# A nanobody against the helical face of a hemerythrin-like protein

An aspartate sits in the middle of this site, a charged residue on a helix with alanines, threonines and aromatic rings around it. The target is a hemerythrin-like domain-containing protein from Chloroflexota, and the binder is a 122-residue nanobody. All structures and binding effects here are computed predictions, not laboratory measurements.

Target sequence: MPGDLFNFEMEFRLGIREIDEEHACLVNMINTVHNLISSGSKEEARRYFKETLANYVDEHFTHEEAYMERIGFPQVEEHRLIHARFKQTMQEILPKIDSLDESAFRAALTDTYTWIIQHIGKTDRRYVSYQRP

Starting nanobody: QVQLQESGGGLVQPGGSLRLSCAASGFTESTALMSWVRQAPGEGREWVSSITASLGFTYYADSVKGRFTIARDNVKNTLYLLMDSLKSDDTAVYYCAKNANYDVGGGRAAYWGQGTQVTVSS

Structure prediction before any mutation:
């Protein structure tokens, strides 16, 4: 559908195959929620956000933190704290997702997408330089 | 219709603190990404910090991280910037801005305030 919200592009690619594959998956999941809303499948959009996207982000954080430990990234604990704050915010909003009106749900989505895109496109680049001398 | 009014600037000594405020009105969008941007004499505008409207995610330029705190009061529709450990390099006019998009620090602000002067004497 020509309504995709984001395209995975060179701006998001880090050059680390395992991580890039997961970031592309995150972008596809964002587009899936967006397209479900656009097609009128509002209940499915909320379910996909709560159960599929949110869970995958958590799994991705675990894999990313393991990668950062493997390469000896000095600021891995700072990065874990960034992940932990996002997880805490999600834990607070996820139980409320079904009770939000459409405007409030879209606002929460917009904030979540903004965070994810900034994180995978900018914040994660900080460990890329440590994969080689 | 959209109006942004900054206040709270002034003259401070290095190491000092200030709290900037931005009163916002006329918004018809509840998803606005809000930012602080500064401009030192003779320089271009530099993004400082952003905060999202609903969930309150925050972002900071490396030059201010750990020293500045952005906050938003949705009841008062007011944006704040708490500046600690101020340095002479922080001297600038500080602008409140409303972004239209997902782009943190991308310079796509739709509306700007008049600015408030912060001067850190060396």
């Amino acid at each position: 559908m020509p309504g995709d919200l984001f395209n995975f592009e060179m701006e998001f690619r880090l050059g680390i195959r395992e991580i890039d594959e997961e970031h592309a998956c995150l972008v596809n999941m964002i587009n899936t929620v967006h397209n479900l809303i656009s097609s009128g499948s509002k209940e499915e959009a909320r379910r996909y956000f709560k159960e599929t996207l949110a869970n995958y982000v958590d799994e991705h954080f675990t894999h990313e933190e393991a990668y950062m430990e493997r390469i000896g990234f000095p600021q891995v604990e700072e990065h874990r704290l960034i992940h932990a704050r996002f997880k805490q915010t999600m834990q607070e909003i996820l139980p409320k997702i079904d009770s939000l009106d459409e405007s409030a749900f879209r606002a929460a989505l917009t904030d979540t997408y903004t965070w994810i895109i900034q994180h995978i496109g900018k914040t994660d680049r900080r460990y890329v330089s440590y994969q080689r001398p | 219709q959209v109006q942004l009014q900054e206040s709270g600037g002034g003259l401070v000594q290095p190491g000092g603190s200030l709290r900037l405020s931005c009163a916002a009105s006329g918004f018809t969008e509840s998803t606005a990404l809000m930012s602080w941007v500064r401009q030192a004499p003779g320089e271009g505008r530099e993004w400082v910090s952003s905060i999202t409207a609903s969930l309150g995610f925050t972002y900071y330029a490396d030059s201010v991280k750990g020293r500045f705190t952005i906050a938003r009061d949705n009841v008062k529709n007011t944006l704040y910037l708490l500046m600690d450990s101020l340095k002479s390099d922080d001297t600038a006019v500080y602008y409140c801005a409303k972004n239209a998009n997902y782009d943190v620090g991308g310079g796509r602000a739709a509306y700007w305030g008049q600015g408030t002067q912060v001067t850190v004497s060396s």

Numbering runs sequentially along each chain, without an antibody scheme. The aspartate is target D111, and at the start CDR2 surrounds it with T52, S54, L55 and F57. From CDR1, T31 touches target A107 and T110, while CDR3 brings Y102 and V104 to the same helix. Each variant is built on the best design so far and compared with it.

## The aromatic side chains of CDR2 and CDR3

With F57Y and Y102R together, predicted binding is severely impaired. In the starting design, binder F57 lies against target F86, T89, D111 and W115, and binder Y102 covers target L5, F6, T110, Y113 and T114. The variant has no reliable placement on the target. Adding a hydroxyl at one fairly nonpolar patch and a charge at another could each be costly, but the effects cannot be separated. Neither edit is kept.

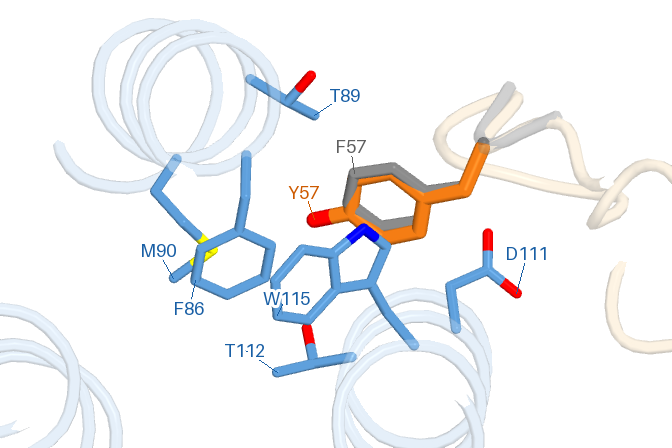
F57Y beside target F86, T89, M90, D111, T112 and W115, with the old side chain gray, the new one orange and target residues blue. The close-ups each come from a single predicted structure, whose polar contacts are dashed; the text counts only contacts that most of the models share.

Y59D is a probable impairment, and a large one. The binder's tyrosine rests on target W115 and Q118, and with aspartate there the model finds no convincing complex. A short carboxylate presumably cannot replace the ring's surface, and it pays a price for shedding water beside a tryptophan. The starting design stays.

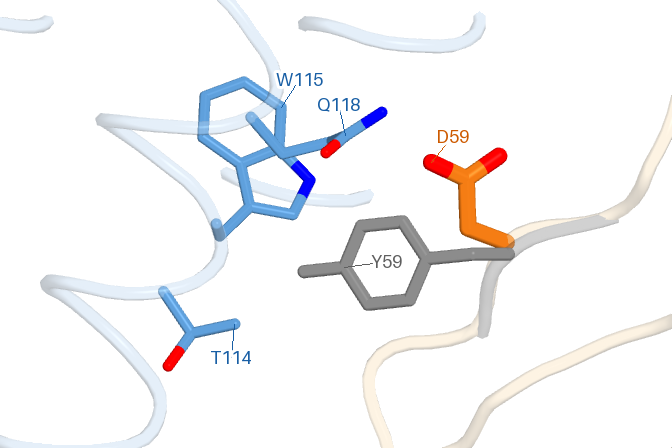
Y59D laid onto the earlier design's pose, with target T114, W115 and Q118.

## Along the helix that carries D111

The S54L change is predicted to help binding. Serine touches target A107, whereas leucine spreads across target A104, A107 and A108. The hydrogen bond to D111 comes from the backbone and survives the swap, and binder T31 gains contact with target R106. Alanines leave a low, nonpolar stretch on a helix, which a larger hydrocarbon side chain seems well suited to cover. This becomes the best design so far.

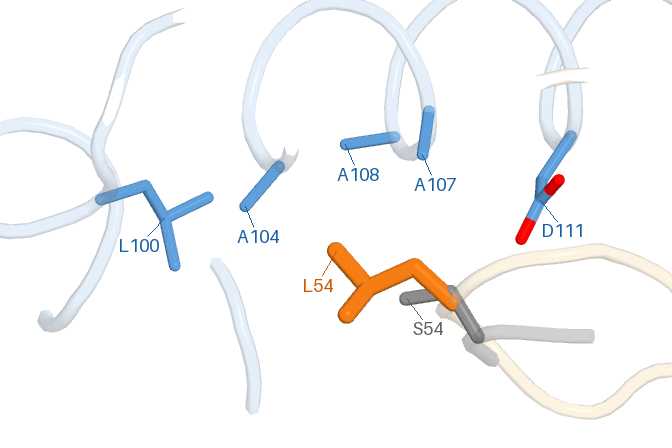
S54L with target L100, A104, A107, A108 and D111.

Given T52R and V104N, the binder is expected to bind far less readily. Binder T52 hydrogen-bonds to target D111 and sits against T114, while binder V104 touches target Q118 and makes a backbone hydrogen bond to K122. No dependable pose remains after the edits. Arginine may be too large for its spot, or asparagine too polar for its own, and this pair cannot tell us which. Both are dropped.

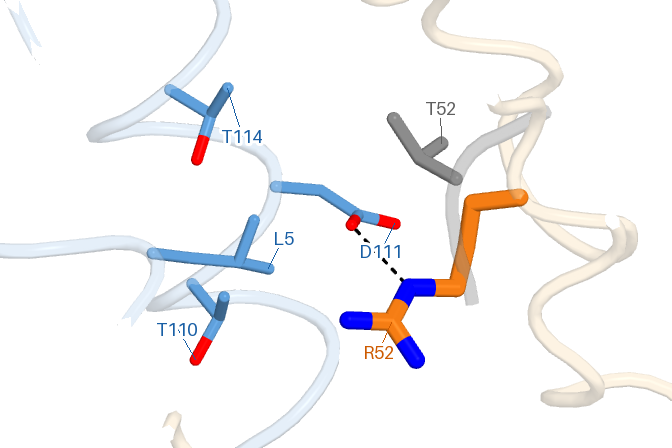
T52R with target L5, T110, D111 and T114.

Under V104I, modelled binding is impaired. Isoleucine keeps the contact with target Q118 and adds T114, but the backbone hydrogen bond to target K122 disappears. My reading is that the extra carbon nudges the loop out of a favorable position, so touching more of the target brings no net benefit. Valine stays.

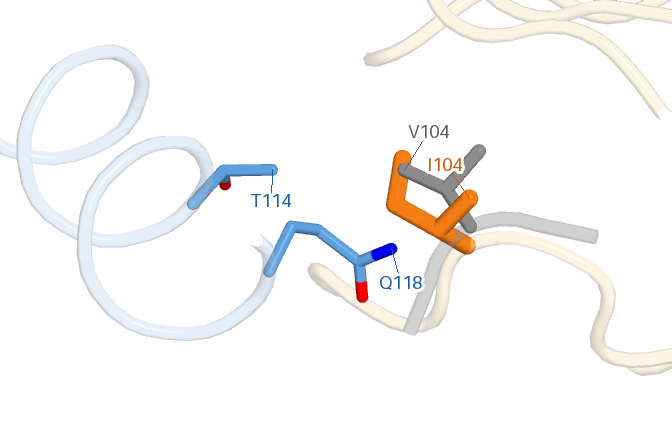
V104I with target T114 and Q118.

F57L comes out as a probable impairment. Phenylalanine reaches target F86, T89, D111 and W115, but leucine holds only W115, and nearby binder L55 loses target A108. Both side chains are hydrophobic, so the likely difference is shape: a broad, flat ring spans the neighboring helices in a way leucine cannot. F57 is retained.

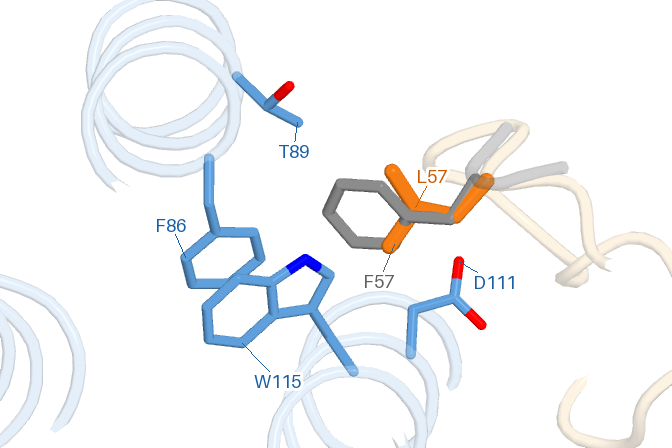
F57L with target F86, T89, D111 and W115.

## CDR3 and the tip of CDR2

The G105E change is about neutral for predicted binding. Glycine has no lasting contact with the target. Glutamate forms a salt bridge with target K122, while binder Y102 loses its contact with target Y113. The gain and loss may cancel, or the bridge may be worth little, as is common where water competes for both charges. The best design so far still carries only S54L.

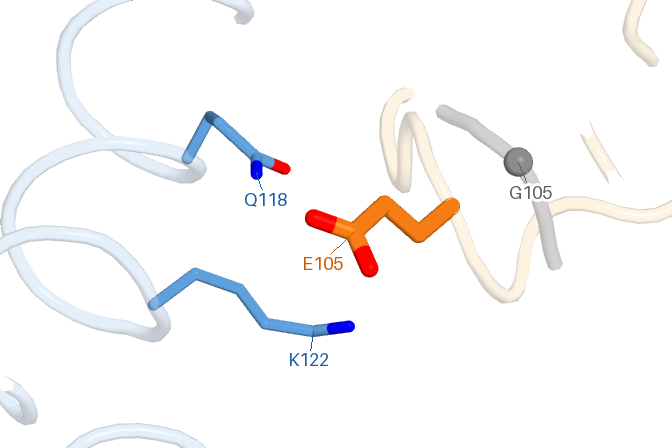
G105E with target Q118 and K122.

Carrying L55K and Y102S, the nanobody is predicted to bind much less readily. Binder L55 normally nestles among target T89, I93, A108 and D111, and binder Y102 lies on target F6, T110 and Y113. The variant cannot be placed with confidence. Putting a charge between helices and removing a large ring are both plausible causes, and neither edit goes forward.

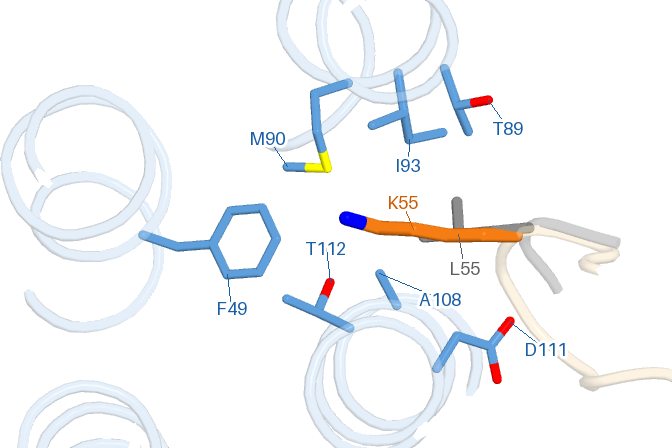
L55K laid onto the earlier design's pose, with target F49, T89, M90, I93, A108, D111 and T112.

Under A109Y, computed binding is essentially preserved. Neither residue at this CDR3 position makes steady contact with the target. The loop's other contacts do move: binder V104 trades target Q118 for Y113 and T114, and binder Y102 lets go of target T110 and Y113. This looks like rearrangement without profit, so alanine stays.

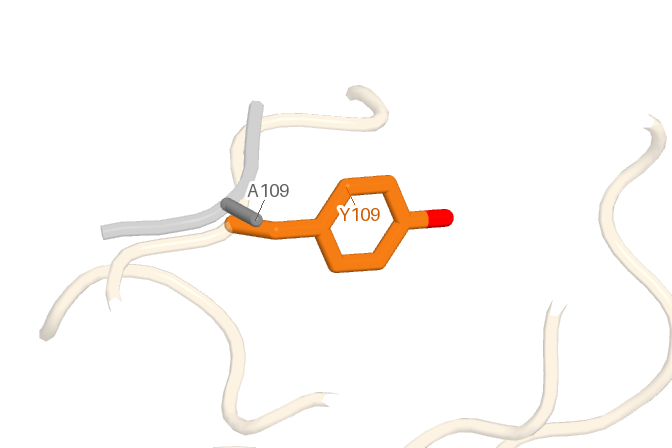
A109Y on the binder, with no target residue close enough to be drawn.

## CDR1 and the K122 edge

S30T is a probable wash. Serine and threonine both hydrogen-bond to target S103, and the added methyl group apparently finds nothing useful to do. The edit is not carried forward.

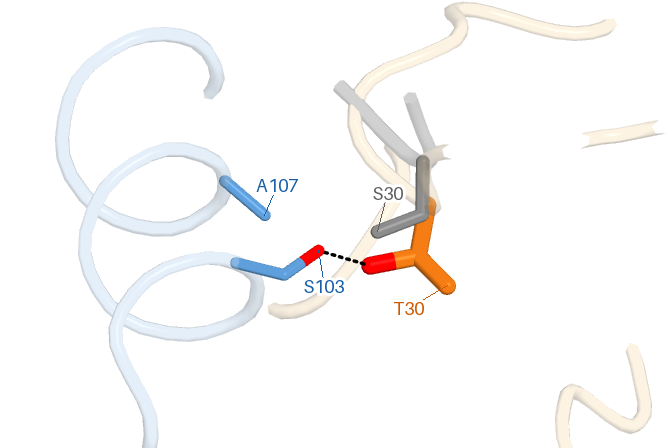
S30T with target S103 and A107.

Together, T31R and G105E help predicted binding. Binder T31 contacts target R106, A107 and T110, with a backbone hydrogen bond to T110, whereas R31 rests against target A104. Binder E105 again pairs with target K122. Since G105E alone is neutral on this same background, the arginine seems to contribute, either by itself or in concert with the glutamate. Its contacts do not explain why. Both edits join S54L in the best design so far.

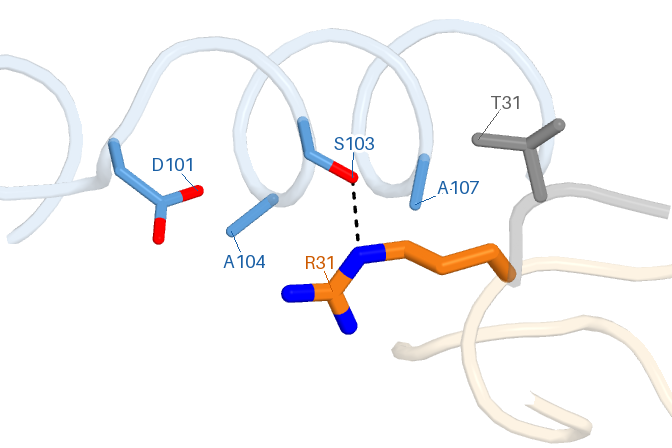
T31R with target D101, S103, A104 and A107, the old binder laid onto the new pose.

## Around target Y113 and Q118

With Y59S and Y102W in place, the binder is modelled to bind far less readily. Beforehand, binder Y59 touches target Q118 and binder Y102 meets target L5, F6, T110 and Y113. Afterwards there is no trustworthy pose to inspect. Serine may leave a gap and tryptophan may crowd its patch, but the blame cannot be assigned. Both tyrosines stay.

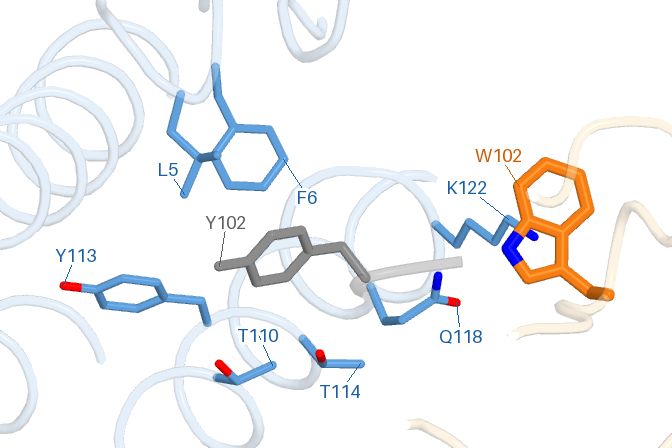
Y102W laid onto the earlier design's pose, with target L5, F6, T110, Y113, T114, Q118 and K122.

Predicted binding under V104A is badly impaired. Valine's contact with target Q118 goes, alanine finds no steady replacement, and the nanobody shifts on the target. Binder Y59 gains target T114, but Y102 loses target Y113 and E105 loses its salt bridge. Since isoleucine also does worse, I infer that valine is a spacer of just the size needed to seat CDR3. It is retained.

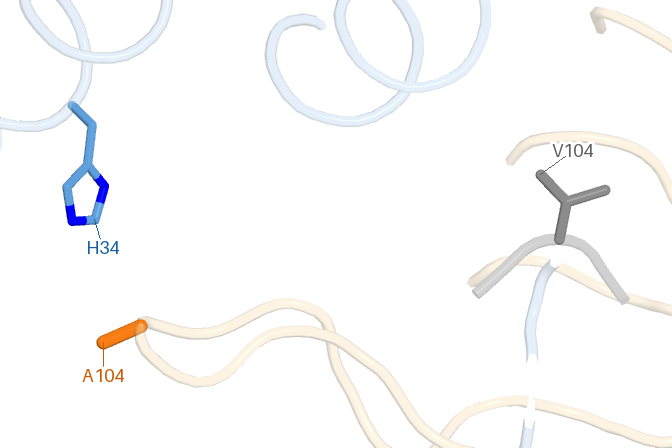
V104A with target H34, the old binder laid onto the new pose.

## CDR2 around target D111

T52L with L55N is a probable impairment, by a wide margin. The first edit removes the hydroxyl available to bond with target D111, and the second puts a polar amide where leucine meets target T89, I93 and A108. The model settles on no credible complex. Either mismatch could be responsible, and both edits are discarded.

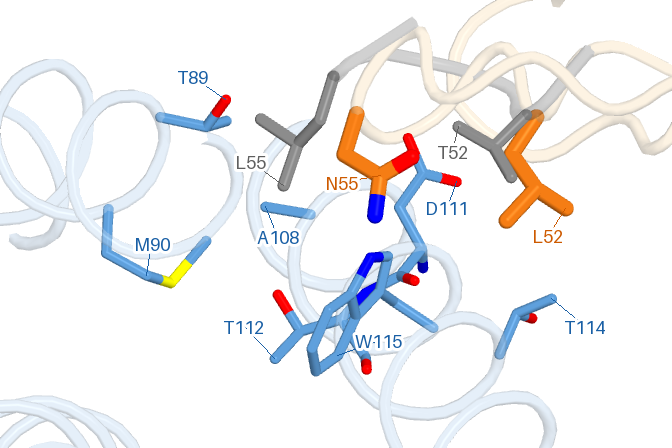
L55N and T52L laid onto the earlier design's pose, with target T89, M90, A108, D111, T112, T114 and W115.

The L55E change greatly hurts predicted binding. Leucine fills the space by target T89, I93 and A108 while its backbone bonds to D111, and glutamate leaves the binding mode unresolved. In the old pose, a carboxylate would sit in largely nonpolar surroundings beside another negative charge. A need for a hydrophobic residue here would also fit the lysine and asparagine variants, although those carry other edits. L55 stays.

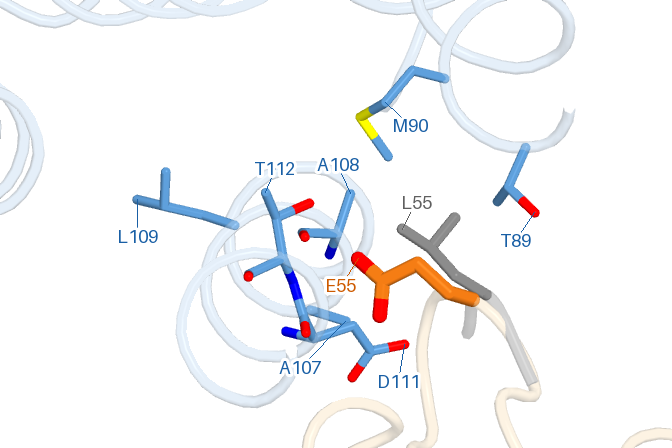
L55E laid onto the earlier design's pose, with target T89, M90, A107, A108, L109, D111 and T112.

With T52R alone, the nanobody is expected to bind much less readily. Threonine fits against target D111 and T114 and hydrogen-bonds to the aspartate, while arginine yields no reliable pose. Opposite charges are apparently not enough when there is no room for the long side chain. This edit could also account for the earlier result with V104N, whose own effect remains unknown. T52 is kept.

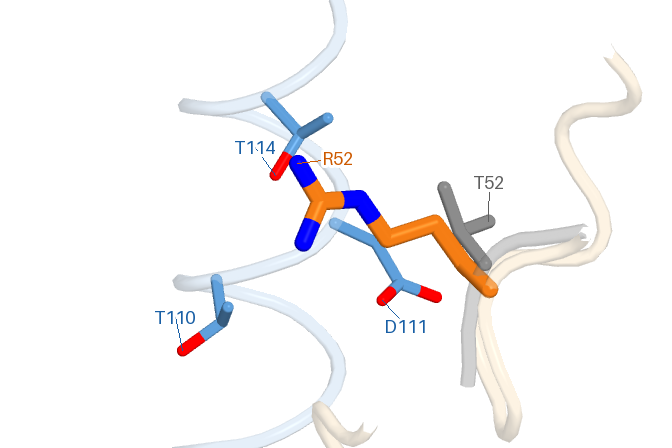
T52R laid onto the earlier design's pose, with target T110, D111 and T114.

## Within the CDR1 loop

Under E29F, predicted binding is improved. Neither glutamate nor phenylalanine makes persistent contact with the target, though binder R31 gains target A107. The contacts leave the result largely unexplained. Many nanobodies tuck a phenylalanine inward at this position, so better support for CDR1 is one possibility. The edit is kept.

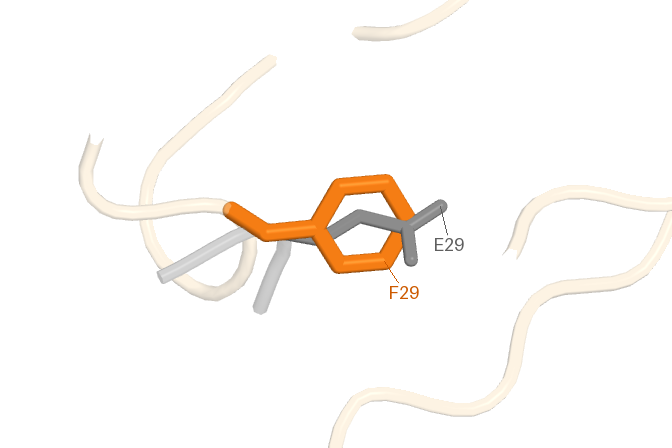
E29F on the binder, with no target residue near enough to be drawn.

## The interface as a whole

The best design overall carries E29F, T31R, S54L and G105E. Its predicted binding ranks far above that of the start, and its interface is modelled with confidence.

Final sequence: QVQLQESGGGLVQPGGSLRLSCAASGFTFSRALMSWVRQAPGEGREWVSSITALLGFTYYADSVKGRFTIARDNVKNTLYLLMDSLKSDDTAVYYCAKNANYDVEGGRAAYWGQGTQVTVSS

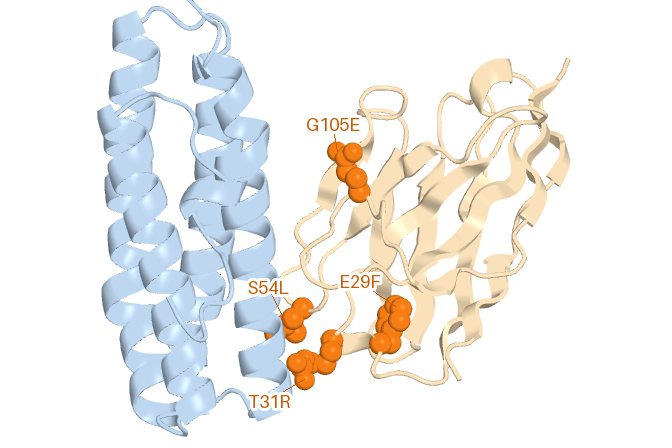
The whole final complex, with the target pale blue, the binder pale orange and the side chains that differ from the start as orange spheres.

The predictions favor a binder that meets target D111 with a small hydroxyl side chain at 52 and backbone hydrogen bonds from 53, 54 and 55. Around that polar center they favor hydrophobic cover: leucine at 54 over the target's alanines, leucine at 55 toward target I93, and phenylalanine at 57 against target F86 and W115.

Near target Q118, the preferred binder residues are tyrosine at 59 and valine at 104. Tyrosine at 102 covers the patch around target F6 and Y113 and is sensible to keep, though it is never edited alone. At the edges, the models favor arginine at 31, which ends up against target S103, R106 and A107, together with glutamate at 105 facing target K122. They also favor phenylalanine at 29, outside the contact surface.

The edits to avoid, by these predictions, are a long charged side chain at 52, an acid at 55 or 59, leucine in place of the ring at 57, and either a larger or a smaller side chain than valine at 104.